Mutating a nanobody against a STAS domain protein

The starting design was a 120-residue nanobody, modelled against a mostly helical face of a STAS domain protein from a mine drainage metagenome.

Target: MDYEIIVDQDSVGTLRCQGRLTLPASGGFATVSDQMKATGCRTWIVDLSGVDFIDSAGMWTLLMMRDVVMQMNGRLTLSGAAGQVAKALRLTRFDDLIGVEP

Starting nanobody: QVQLQESGGGLVQPGGSLRLSCAASGSISSFNATGWYRQTPGNQRELVATILNTSITSYADSLKGRFTISRENAENTVYLQMNSLKPEDTAIYYCKYTGFDRDRPSTSYWGQGTQVTVSS

Modelled complex:
Amino acid sequence: MDYEIIVDQDSVGTLRCQGRLTLPASGGFATVSDQMKATGCRTWIVDLSGVDFIDSAGMWTLLMMRDVVMQMNGRLTLSGAAGQVAKALRLTRFDDLIGVEP
Amino acid sequence: QVQLQESGGGLVQPGGSLRLSCAASGSISSFNATGWYRQTPGNQRELVATILNTSITSYADSLKGRFTISRENAENTVYLQMNSLKPEDTAIYYCKYTGFDRDRPSTSYWGQGTQVTVSS
Repeated sequence: MDYEIIVDQDSVGTLRCQGRLTLPASGGFATVSDQMKATGCRTWIVDLSGVDFIDSAGMWTLLMMRDVVMQMNGRLTLSGAAGQVAKALRLTRFDDLIGVEP
Repeated sequence: QVQLQESGGGLVQPGGSLRLSCAASGSISSFNATGWYRQTPGNQRELVATILNTSITSYADSLKGRFTISRENAENTVYLQMNSLKPEDTAIYYCKYTGFDRDRPSTSYWGQGTQVTVSS
């Protein structure tokens, strides 16, 4: 999974993800976490519009990212999920734990 | 507090099968995840498979379908079915339980590990 971090004028961080969010991709979490902390942002959006597949390891990684932001007294939401990703998030009731935006 | 009980490890010949179990008890979160990890000497623990506690199984795909993770909802028990075992699958297998709450960061617990040995 490739990603980029974008910070806007209101100090809102966006983690834009591309590719597959699966078991090998979860191994890069520590690096992403450190980069998110380094921005100082407490409001985060994970943009999943470029993600075409997610599994349970990918979902677990998203929850760990939520934990990091919560520990900074912030909020993390997901956006842009489509196709298999949107179905997986809906079927697991992911919005019980993380805000999901259209 | 969550307690984990792992079982199902042991000695098996190459090509054989084992099914590991991780039974969780105590203060079980309404949304939780269980992962299986393995560790060989001199290496860090590697993630093998994960499953969420929802009635719908998320994909956990490890190594060409030889391993399959599943859940028994009634007992909060997660299984790792390991087929076509090879000597390189020899490791200590650990389960990790993570409970998620809406209002606070998650809490994780590790099992004590169960040895799997694949040898003739």

CDR1 lay against target Trp60, Phe94 and Leu97. CDR2 hydrogen-bonded to target Ser56, while CDR3 covered target Leu63 and Met64 and bonded to Arg66, Asp67 and Asp96. Numbering is sequential along each chain, not an antibody scheme.

All structures and outcomes here were computed, and none was confirmed by experiment. Each variant mutated the incumbent, the best nanobody so far, and was compared with it.

1. After T50K, I56P, P105L and S106K, predicted affinity fell far below the incumbent's. The model found no reliable pose. Thr50 and Ser106 had hydrogen-bonded to target Ser56 and Asp67, and long lysines may have fitted poorly in place of those small hydroxyl side chains.

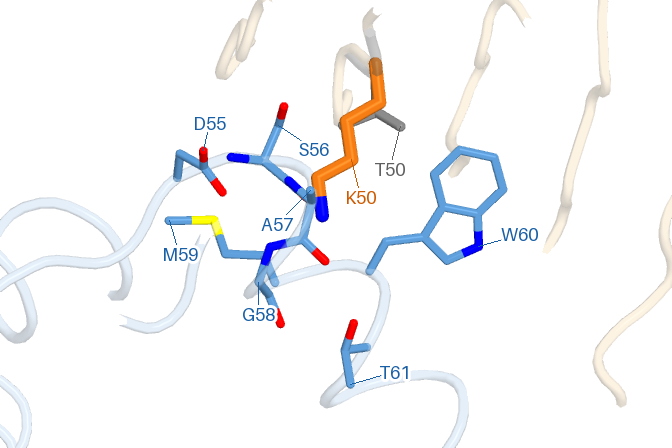
T50K overlaid on the earlier pose near target Ser56 and Trp60, with the old side chain gray, the new one orange and target residues blue. In every panel, a dashed line is a polar contact in that particular model; some don't hold up in repeat predictions, and the text doesn't count them.

2. The predicted effect of I56V and P105E was much weaker binding, again without a dependable pose. Ile56 had touched target Leu91, and Pro105 had rested on target Asp67, Met70 and Gln71. Glutamate beside that aspartate could have been repelled.

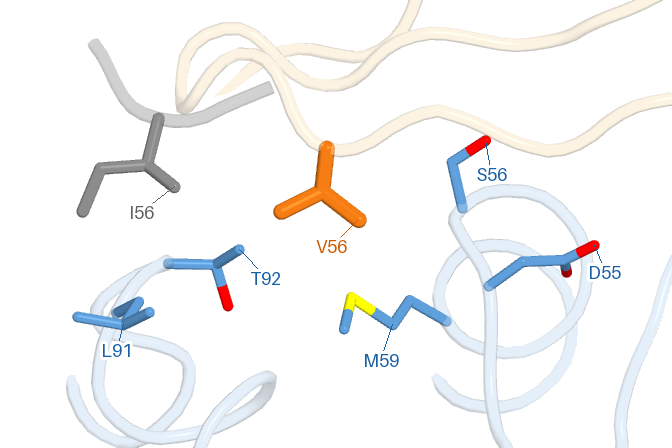
I56V overlaid on the earlier pose near target Met59, Leu91 and Thr92.

3. The S55G, R102K variant behaved as an improved binder in the model and became the incumbent. Position 55 had no lasting contact, and Lys102 gave up arginine's hydrogen bond to the target Asp96 backbone. The gain may have come indirectly: binder Thr57 formed a backbone bond with target Ser56, and Phe100 reached target Trp60.

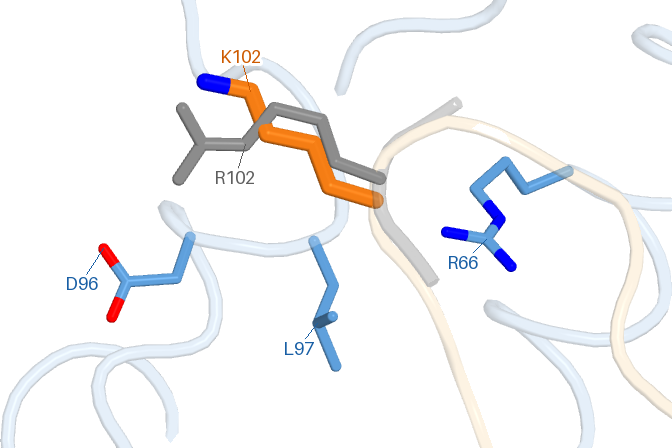
R102K beside target Arg66, Asp96 and Leu97.

4. Carrying S30R, A33I, K102R and T107V, the modelled complex appeared more stable, and all four were kept. Arg30 and the restored Arg102 both formed salt bridges with target Asp96, plausibly outweighing Arg30's proximity to the positive target Arg93. Ile33 offered target Trp60 a larger hydrophobic side chain, while position 107 stayed off the interface.

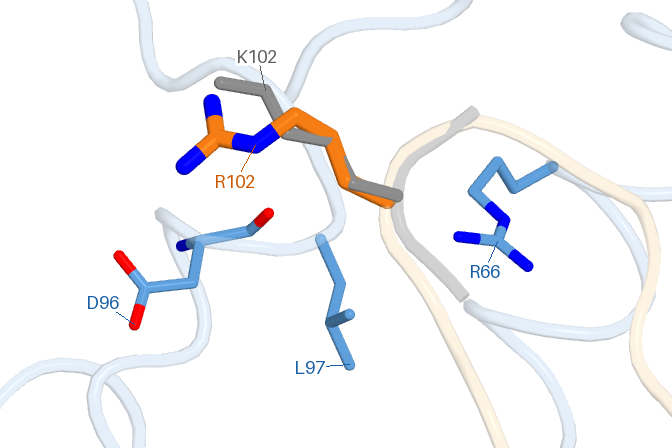
K102R beside target Arg66, Asp96 and Leu97.

5. Versus the incumbent, R30F, F31I, I51P and L52I were predicted to bind far worse. Phe30 could not form the salt bridge to target Asp96, Ile31 kept only Leu97 of three target partners, and Ile52 left target Thr92. Binder Thr50 also lost a hydrogen bond to target Ser56, perhaps because Pro51 distorted the strand.

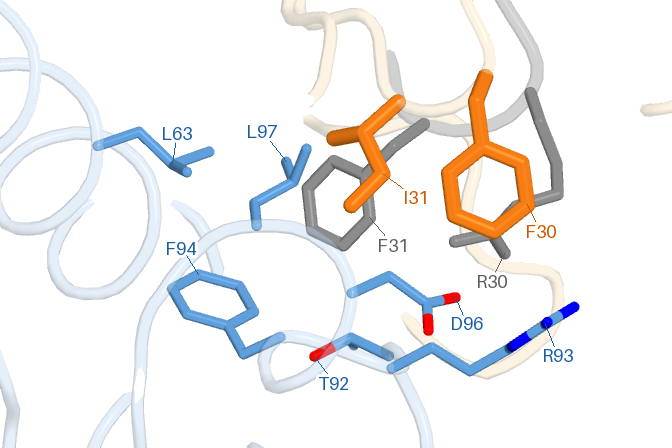
F31I and R30F near target Arg93, Phe94, Asp96 and Leu97.

6. I33Y and R104M brought a loss in predicted affinity. Tyr33 still met target Trp60 and added Ser56, while Met104 kept the backbone bond to target Arg66. Binder Pro105 slipped off target Asp67, but the contacts offered no clear explanation.

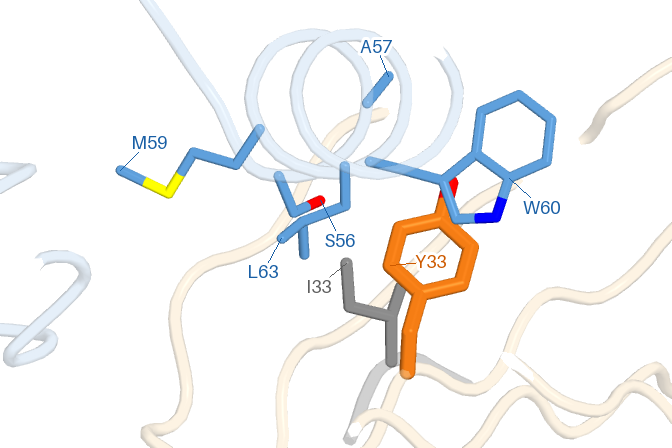
I33Y beside target Ser56 and Trp60.

7. With T50V, F100Y, D103Y and R104Y, computed binding became much weaker. Val50, lacking a hydroxyl, traded the hydrogen bonds to target Ser56 for contact with Trp60. Tyr100 brought a polar group to a hydrophobic patch and lost target Met64. Either could have been costly, and the other two tyrosines added little.

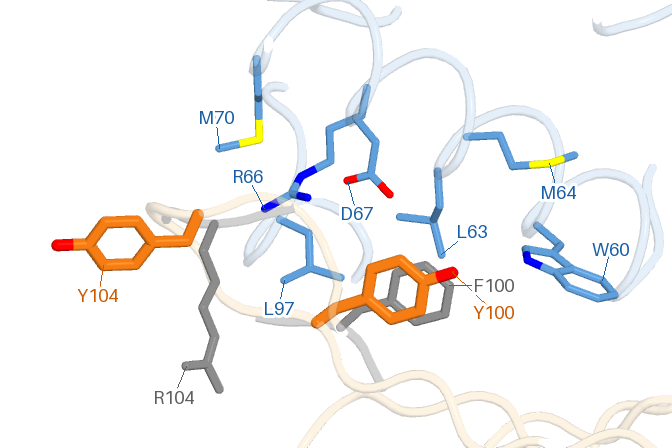
F100Y and R104Y near target Leu63, Met64, Arg66 and Leu97.

8. The F31L, T50L, S58H, Y59V variant was modelled as a compromised binder, and its pose shifted. Leu50 and His58 lost the hydrogen bonds to target Asp55 and Ser56, which may have held the nanobody in register. Leu31 left its hydrophobic patch for target Asp67, Val68 and Gln71.

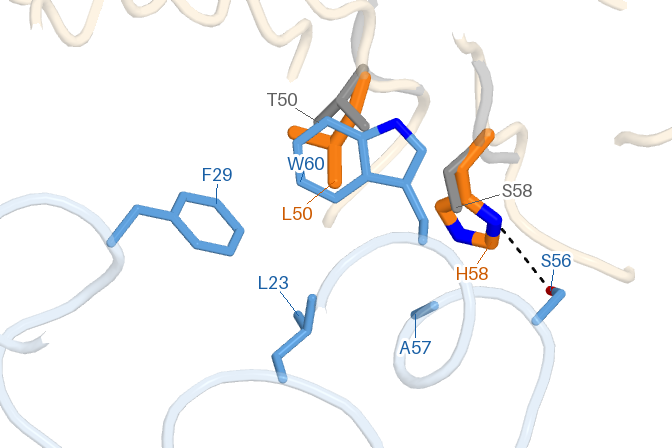
S58H and T50L near target Ser56, Ala57 and Trp60, with the old binder overlaid on the new pose.

9. Carrying Y59W and S106Y, the predicted complex looked far less stable. Position 59 only grazed target Leu23 either way. Tyr106 reached target Met64 but lost serine's side-chain hydrogen bond to Asp67, and binder Pro105 left that aspartate too. Extra packing apparently could not replace the polar contact.

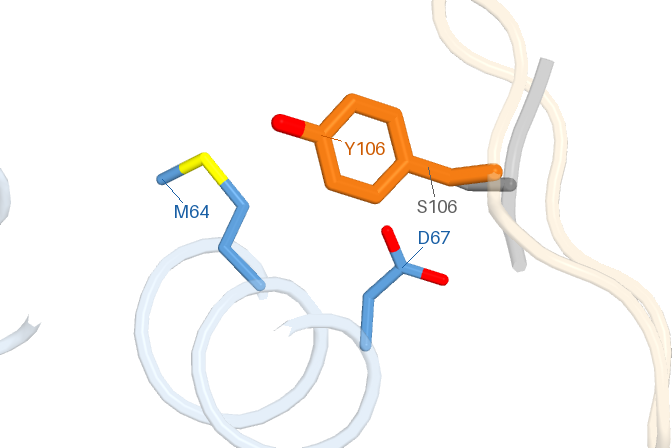
S106Y beside target Met64 and Asp67.

10. Against the incumbent, F31I, T50S, L52I and D101P were predicted to bind better, and this variant took over. Ser50 preserved the hydrogen bonds to target Ser56, Ile52 added target Met59, and binder Thr54 gained a hydrogen bond to target Thr92. Pro101 kept the backbone bond to target Arg66 and may have stiffened CDR3. Ile31 again touched only target Leu97. F31I and L52I had both appeared in variant 5, so their accompanying mutations evidently mattered.

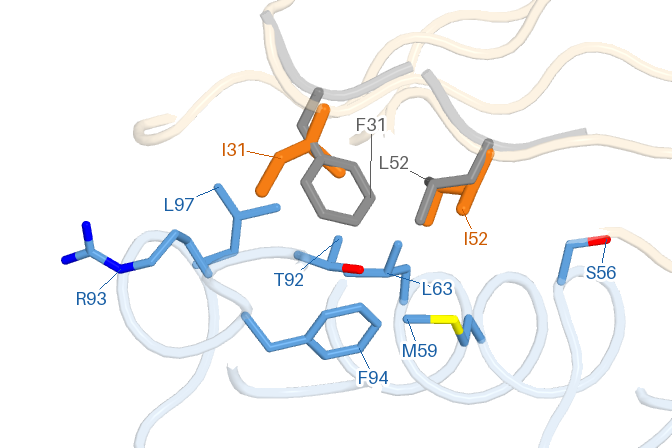
F31I and L52I near target Met59, Thr92, Phe94 and Leu97.

11. After R30K, S50Y, I51W and P101Y, predicted affinity dropped sharply. Lys30 still paired with target Asp96, and Tyr50 still bonded to target Ser56. However, the pose moved, and binder Ile52 and Thr54 lost their hold on target Thr92, suggesting that the bulky rings displaced CDR2.

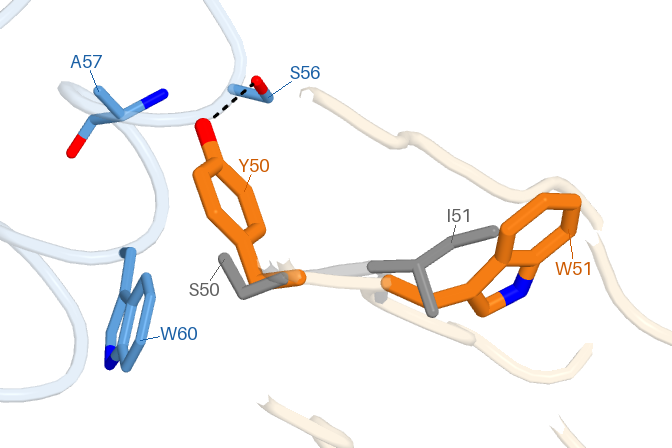
S50Y and I51W near target Ser56, Ala57 and Trp60, with the old binder overlaid on the new pose.

12. The computed effect of T57H and F100L was much weaker binding. His57 lost the backbone bond to target Ser56, and Leu100 exchanged target Met64 for Leu97. Binder Thr54's bond to target Thr92 also disappeared, so both loops may have been seated less well.

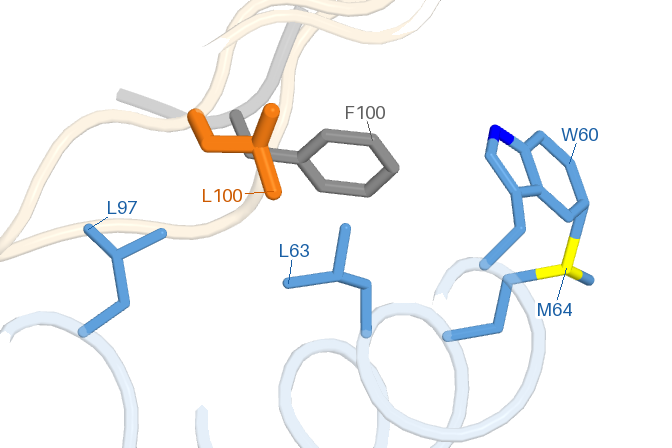
F100L among target Trp60, Leu63, Met64 and Leu97.

13. The I56F, P101L, D103L, R104K variant behaved as a poorer binder in the model. Phe56 swapped target Asp55 for Leu91, and Leu103 remained peripheral. The backbone bond to target Arg66 survived at position 101, vanished at 102 and appeared at 104, hinting that CDR3 had rearranged without its proline.

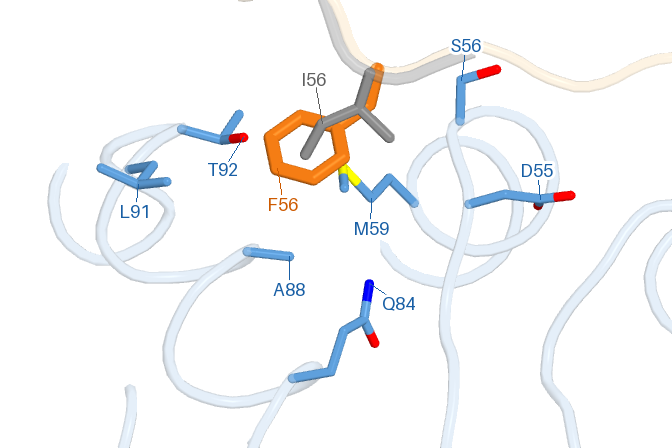
I56F near target Asp55, Met59, Ala88 and Leu91.

14. With T57I and R104L, the modelled complex appeared less stable. Ile57, like histidine before it, lost the backbone bond to target Ser56, suggesting that threonine helped position the main chain. Leu104 gained a backbone bond to target Arg66, but binder Arg102 lost its own, and Pro105 left target Asp67.

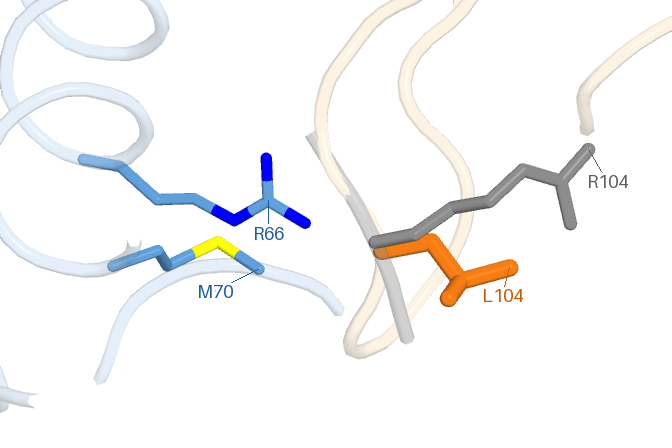
R104L beside target Arg66 and Met70.

15. Compared with the incumbent, I51R and P105A were expected to bind worse. Position 51 remained marginal. Ala105 only brushed target Asp67, where proline had packed, and binder Phe100 lost target Met64. The proline ring may have helped shape the loop.

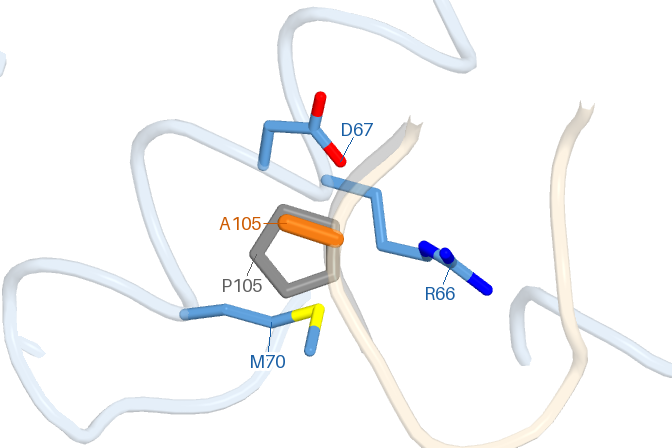
P105A near target Arg66, Asp67 and Met70.

16. R30E, I51T, F100M and S106R produced a large loss in predicted affinity and left no trustworthy pose. Glu30 would have faced target Asp96 with a like charge. The variant also removed the ring that had covered target Leu63 and Met64 and the hydroxyl that had bonded to Asp67.

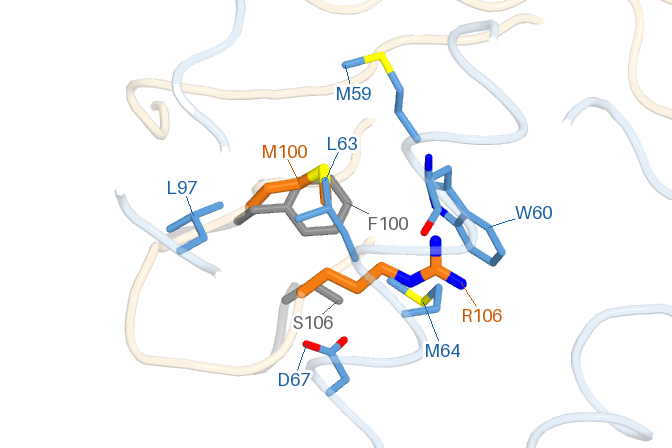
S106R and F100M overlaid on the earlier pose near target Leu63, Met64 and Asp67.

17. The predicted effect of S58N and P105I was weaker binding. Asn58 kept the backbone bond to target Ser56 but lost the hydrogen bond to Asp55. Ile105 touched target Asp67 and Gln71, yet binder Phe100 again lost target Met64, consistent with a structural role for the proline.

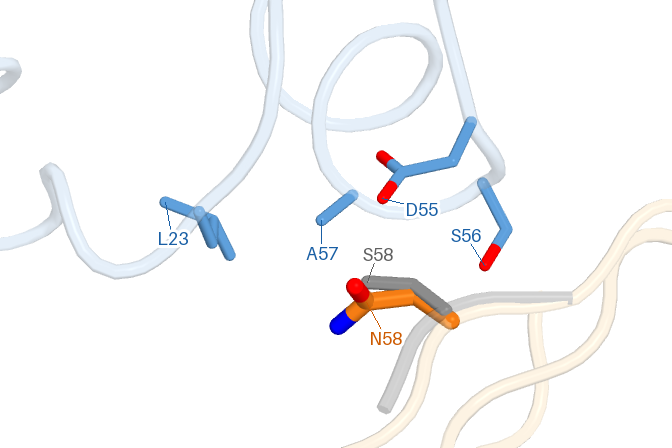
S58N near target Asp55, Ser56 and Ala57.

18. The R30I, I31L, I33L, S58I variant was modelled as a severely compromised binder, with no credible pose. Isoleucines could supply neither Arg30's salt bridge to target Asp96 nor Ser58's side-chain bond to target Asp55, which seemed likelier causes than the two conservative leucine swaps.

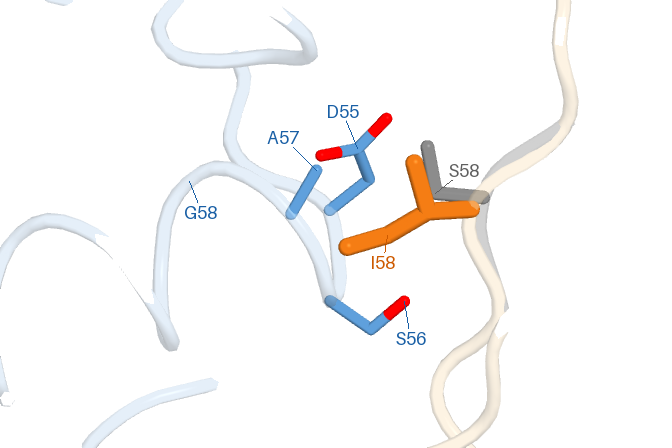
S58I overlaid on the earlier pose near target Asp55, Ser56 and Ala57.

The best design was variant 10, carrying S30R, F31I, A33I, T50S, L52I, S55G, D101P and T107V. Its interface was modelled with confidence, and it was predicted to bind far better than the start.

Final nanobody: QVQLQESGGGLVQPGGSLRLSCAASGSISRINITGWYRQTPGNQRELVASIINTGITSYADSLKGRFTISRENAENTVYLQMNSLKPEDTAIYYCKYTGFPRDRPSVSYWGQGTQVTVSS

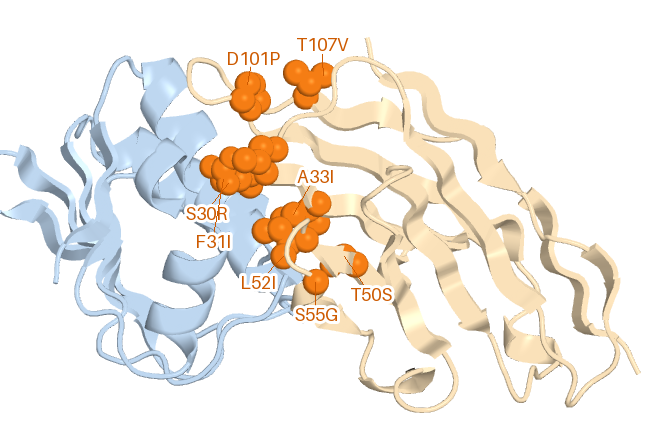
The final complex, with the target pale blue, the binder pale orange and side chains that differ from the start as orange spheres.

Mutations always came in groups, so individual preferences remain inferences. The predictions favored small hydroxyl side chains at the target's polar anchors: binder Ser50, Thr57 and Ser58 around target Asp55 and Ser56, Thr54 at target Thr92, and Ser106 at target Asp67. Binder Arg30 supplied a positive partner for target Asp96.

Between those anchors, they favored hydrophobic cover: binder Ile31 on target Leu97, Ile33 on Trp60, Ile52 and Ile56 around Met59, and Phe100 on Leu63 and Met64. Binder prolines at 101 and 105 suited the CDR3 stretch running past target Arg66 and Asp67. The changes to avoid, by these predictions, were larger or nonpolar side chains at binder positions 50, 57, 58 and 106, loss of the positive charge at 30, and replacement of Phe100 or Pro105.